The target is a protein from a Staphylococcus bacteriophage: MQTLERHDIKKLEGYIKNIKHYRKELRFRGYELLENHDPENIGSSKSNIPGNPIERETLKKFSDKKYNALDNIVSSVDKLLDNVSDETFEIMKLKYWNEDGEEYTWDDIADEFFISRRTLGRRRDKWLMMLADYMAYY

The starting binder is a nanobody: QVQLVESGGALVQPGGSLRLSCAASGFINNIVTSRWYRQAPGKEREWVAGILYLTGGTKYEDSVKGRFTISRDDARNTVYLQMNSLKPEDTAVYYCAKLLMDEDYDATRYWGQGTQVTVSS

A model of the two together, with the target as the first chain:
């Protein structure tokens, strides 16, 4: 069985923890690609430009490396969240997105949800491996 | 703002029963857990029982298993602790705590003021 190294765990958790930031960056990058549209180039110099704005936007996004990387993160995390149990989602909310000044440790989470630390560790590893798979992380 | 009010504490003889209540008032969005703690004189506060709202799962401290039952009434935003076969060792101030999570997933634990339970002849 493939196991995640500590560096991989921290990186994958970082994508989940910062998902609101990545969603915002993805949206902003999409707008940046639209802002580079130049309607004054429609004349004789537009031979490589698609015929309508939707096709041009799609081609720009498809070819943009930053947009594609952000989209892979966002879509993969969204897919993970759609495929975890409701209890796992509650655990993730408390661990990853609780913004009050006090962080919950994994021991605190285990105690709060009445599960052993070992069981919680196995569940975390499972959802991180699901995310890694969705992202083609390896 | 959420306020928690415990009630039901009393003086009772060994072997007796009590039912504690913890009513929540204010704007209640999402309760993750409700728990009962107790603090005997000169001792640290200890966890007694808890209920996880999503699953209905319950857990009890070993010394109260089989004697205490936690339950809830969601319509009244109230959690109960049914205490049976009470012992002098159960004498304590009992505290209710609730962990709530807001729309931005910020978690806050609210505490009640406590209710005194005394078990003696």
């Amino acid at each position: 069985m493939q196991t995640l190294e500590r560096h991989d765990i921290k990186k994958l958790e970082g994508y989940i923890k910062n998902i609101k930031h990545y969603r915002k960056e993805l949206r902003f990058r999409g707008y940046e690609l639209l802002e580079n549209h130049d309607p004054e180039n429609i004349g004789s110099s537009k031979s490589n430009i698609p015929g309508n704005p939707i096709e041009r936007e799609t081609l720009k996004k498809f070819s943009d490396k930053k947009y594609n990387a952000l989209d892979n993160i966002v879509s993969s995390v969204d897919k993970l969240l759609d495929n975890v149990s409701d209890e796992t989602f509650e655990i993730m909310k408390l661990k990853y997105w609780n913004e009050d000044g006090e962080e919950y440790t994994w021991d605190d989470i285990a105690d709060e949800f009445f599960i052993s630390r070992r069981t919680l560790g196995r569940r975390r590893d499972k959802w991180l491996m699901m995310l890694a798979d969705y992202m083609a992380y390896y | 703002q959420v306020q928690l009010v415990e009630s039901g504490g009393a003086l009772v003889q060994p072997g007796g029963s009590l039912r504690l209540s913890c009513a929540a008032s204010g704007f209640i969005n999402n309760i993750v857990t409700s728990r009962w703690y107790r603090q005997a004189p000169g001792k640290e506060r200890e966890w007694v029982a808890g209920i996880l709202y999503l699953t209905g799962g319950t857990k009890y401290e070993d010394s109260v298993k089989g004697r205490f039952t936690i339950s809830r009434d969601d319509a009244r935003n109230t959690v109960y602790l049914q205490m049976n076969s009470l012992k002098p060792e159960d004498t304590a101030v009992y505290y209710c705590a609730k962990l709530l999570m807001d729309e931005d997933y910020d978690a806050t634990r609210y505490w009640g003021q406590g209710t005194q339970v005394t078990v003696s002849s």

The site is an acidic stretch of helices and loops. The target's D86, E87, D111 and E112 supply negative charge, while its L94, F113 and F114 offer hydrophobic surface. Both chains are numbered sequentially, not by an antibody scheme. Nothing here is measured in a lab: the structures are predicted, and each outcome is judged from the modelled interface. Each design is compared with the working design, the best one up to that point.

A107D, in the binder's CDR3, is predicted to be severely damaging. The alanine's backbone hydrogen-bonds to target N98, whereas the aspartate version cannot be reliably placed on the target. A larger, negative side chain may sit badly beside this acidic loop.

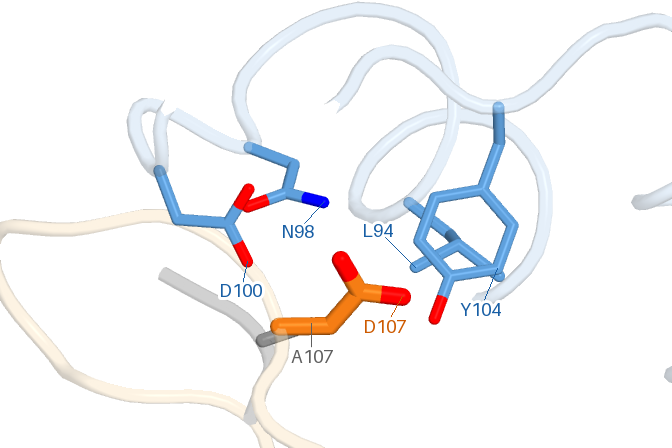
A107D laid onto the earlier pose near target L94, N98, D100 and Y104, with the old side chain gray, the new one orange and target residues blue. Only one of the repeated predictions is pictured each time, with dashes for its possible hydrogen bonds; the text goes by what most predictions agree on, which may be fewer bonds.

G57R, in CDR2, is predicted to boost binding greatly. Glycine only grazes target F114. Arginine lies against that ring, forms a salt bridge with target E87 and hydrogen-bonds to the backbone of target F113, while binder R35 also gains contact with F114. These additions seem to outweigh the nearby positive charge of target R123. This becomes the working design.

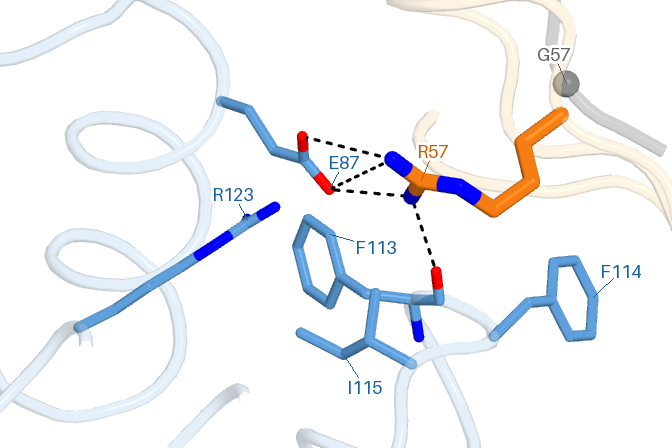
G57R beside target E87, F113, F114 and R123.

With R35F, in CDR1, predicted binding is far weaker. The arginine forms salt bridges with target D111 and E112, hydrogen-bonds to the D111 backbone and rests against target F114. Phenylalanine offers bulk but none of that polar chemistry, which may be why no convincing complex emerges.

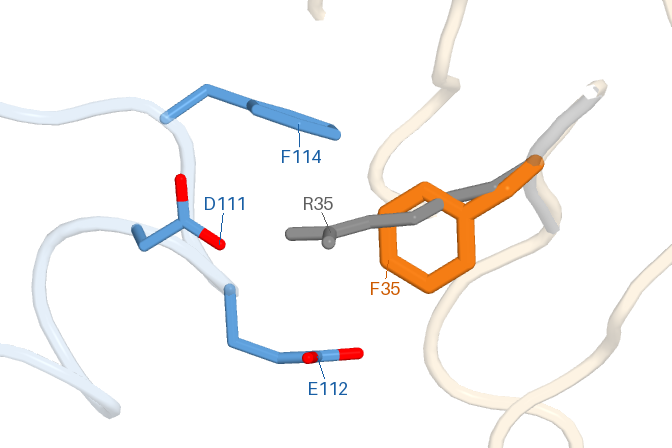
R35F laid onto the earlier pose near target D111, E112 and F114.

L54N, in CDR2, is computed to be highly unfavorable. Leucine nestles against target D86 and E87, and with asparagine the binder's placement becomes uncertain. Even acidic residues have carbon atoms to pack against, and a nonpolar side chain apparently suits this spot better than an amide.

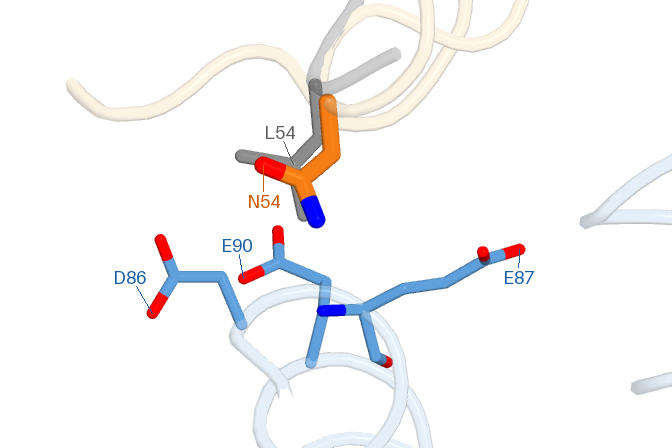
L54N laid onto the earlier pose near target D86, E87 and E90.

L99H, in CDR3, is predicted to diminish binding sharply. The leucine sits against target L94 and E112, while the histidine design has no dependable binding mode. A flat, polar ring is probably a poor partner for the target's leucine.

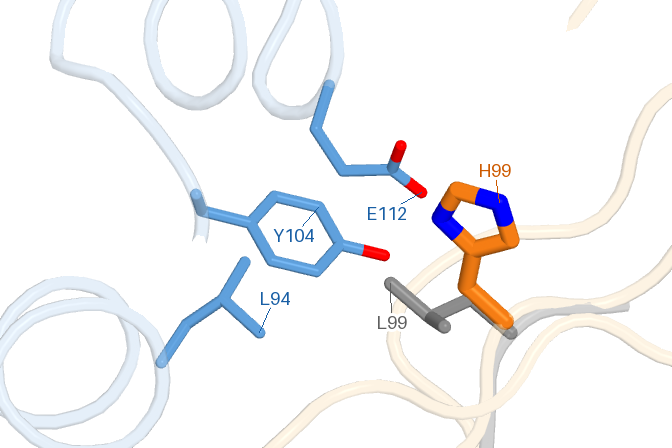
L99H laid onto the earlier pose near target L94, Y104 and E112.

L99F makes predicted binding much weaker too. Phenylalanine keeps the leucine's contacts with target L94 and E112 and adds target Y104. Elsewhere, binder V32 gains contact with target F113, and binder R57 is no longer close to target R123. These contacts do not explain the loss, though the ring may be the wrong size or shape.

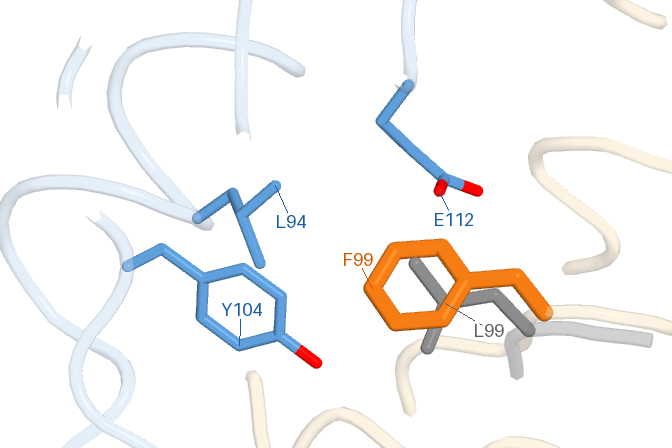
L99F among target L94, Y104 and E112.

R35N is predicted to be very damaging. The salt bridges to target D111 and E112 disappear, and the binder docks differently, with the asparagine only brushing target E35. A short, neutral side chain seems unable to hold the acidic pair, even though it can donate hydrogen bonds.

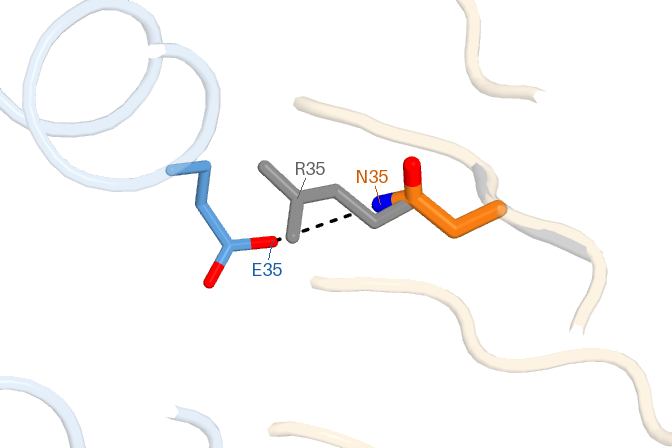
R35N near target E35, with the old binder laid onto the new pose.

L99D is computed to be strongly unfavorable. Where leucine fits against target L94 and E112, aspartate leaves the binder without a credible position. Burying a negative charge between a hydrophobic residue and another acid is likely to be costly.

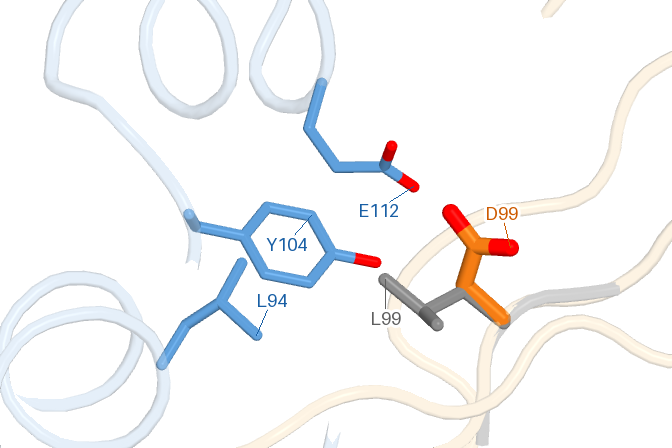
L99D laid onto the earlier pose near target L94, Y104 and E112.

For L99K+R109H, both in CDR3, predicted binding is far weaker. The design gives up the leucine that contacts target L94 and E112, along with the arginine that forms a salt bridge to E112, and it yields no trustworthy pose. Lost packing and lost charge pairing are both plausible causes, and this design cannot separate them.

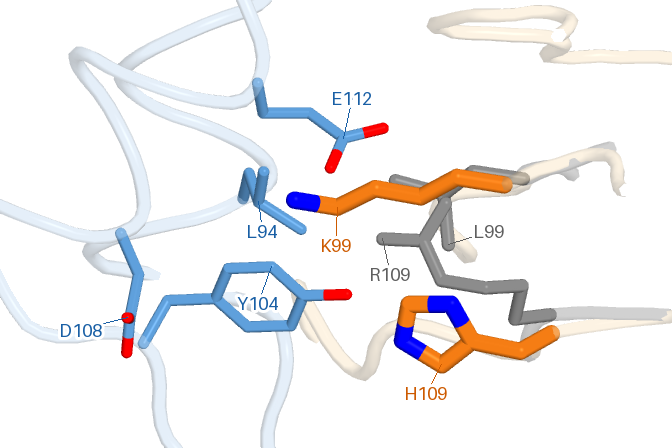
L99K+R109H laid onto the earlier pose near target L94, Y104, D108 and E112.

R35S is predicted to diminish binding greatly. As with asparagine, the binder shifts to another pose, trading arginine's bonds to target D111 and E112 for a glancing contact with target E35. Phenylalanine, asparagine and serine all lack a positive charge on a long side chain, which suggests that this is what the position needs.

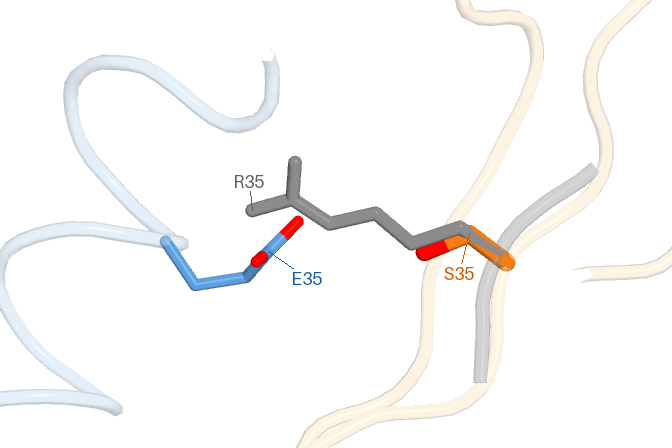
R35S near target E35, with the old binder laid onto the new pose.

L52V+R57A, both in CDR2, is predicted to be advantageous. Valine keeps the leucine's contacts with target F113 and F114. Alanine only skims F114, losing the arginine's bonds to target E87 and F113 but also its proximity to the positive target R123. Around them, binder V32 now meets target F113, framework W47 meets target F114 and binder T55 meets target E87, while binder R35 loses contact with F114.

The smaller side chains may let neighboring residues settle closer to the target, although neither swap can be credited alone. Both are carried into the working design.

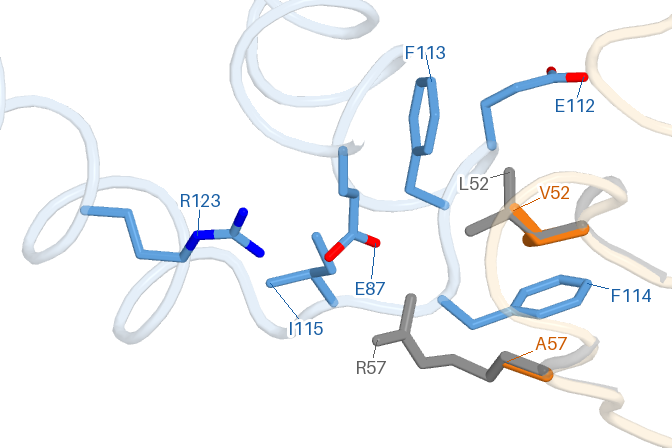
L52V+R57A beside target E87, F113, F114 and R123.

With L54V, predicted binding is stronger. Valine touches target D86 and E87 just as leucine does, and binder V32 loses a contact with target E90, so the contacts offer no clear explanation. The compact branched side chain may simply fit better while staying nonpolar, unlike asparagine. The swap joins the working design.

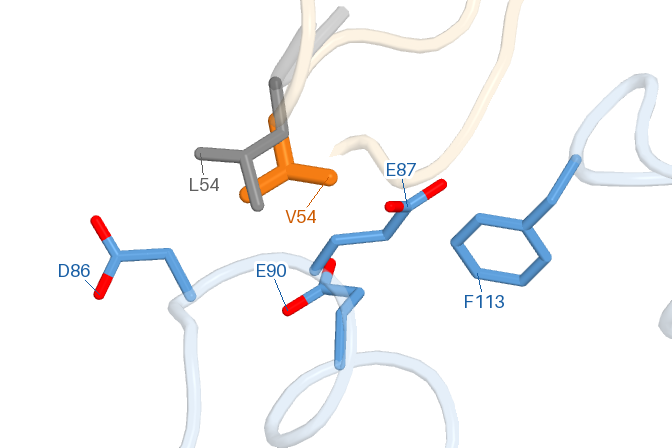
L54V beside target D86, E87, E90 and F113.

D106N, in CDR3, is predicted to be tolerated, with no real gain or loss. Both side chains hydrogen-bond to the backbone of target E99 and D100 and lean on D100. Asparagine removes a negative charge next to that acid, but the shared hydrogen bonds appear to matter more than the charge. The working design keeps its aspartate.

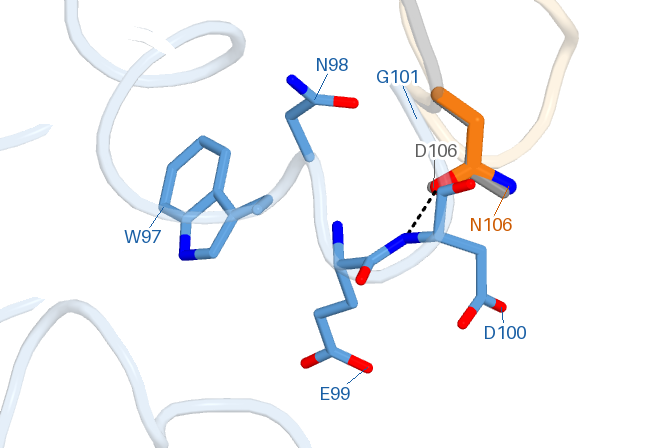
D106N beside target W97, N98, E99, D100 and G101.

T108K, also in CDR3, is computed to be neutral. Threonine and lysine each make only marginal contact with target E102, so the added positive charge finds no salt bridge. The swap is not kept.

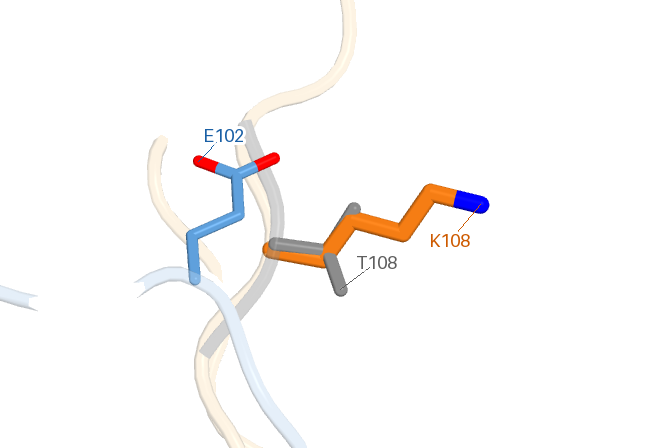
T108K near target E102.

N30R, in CDR1, leaves predicted binding essentially unchanged. Asparagine's hydrogen bond to target E90 gives way to a salt bridge and packing with the same residue, but the arginine also comes close to target K93. Attraction and repulsion may roughly cancel, and the working design retains asparagine.

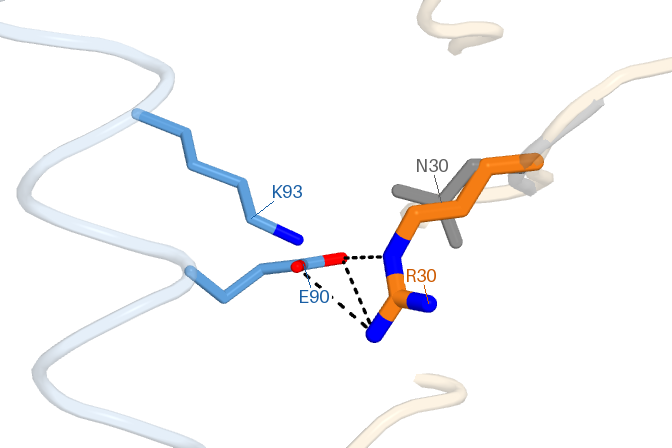
N30R beside target E90 and K93.

The best design of the series is L52V+L54V+G57A relative to the start, with a confidently modelled interface and far stronger predicted binding: QVQLVESGGALVQPGGSLRLSCAASGFINNIVTSRWYRQAPGKEREWVAGIVYVTGATKYEDSVKGRFTISRDDARNTVYLQMNSLKPEDTAVYYCAKLLMDEDYDATRYWGQGTQVTVSS

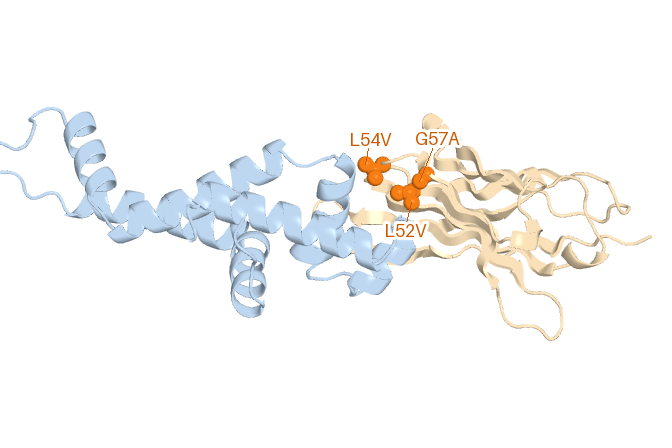
The whole final complex, with the target pale blue, the binder pale orange and the side chains that differ from the start as orange spheres.

Against this target, the predictions favor long, positive side chains facing its D111 and E112. In the best design, binder R35 pairs with D111 and binder R109 with E112, though only R35 is tested on its own. They also favor leucine at binder position 99, against target L94, Y104 and E112. In CDR2 they prefer compact nonpolar residues: V54 against target D86 and E87, and V52 together with A57 at the target's F113 and F114 patch, which binder V32, W47 and K59 also cover. Arginine at 57 is computed to be much better than glycine, but the best design does without it.

Binder position 106 accepts aspartate or asparagine for its hydrogen bonds to the target backbone, and extra positive charge at 30 or 108 brings no predicted benefit despite the acidic site. The swaps the predictions most disfavor are an uncharged residue at binder position 35, an aromatic or charged one at 99, asparagine at 54 and aspartate at 107.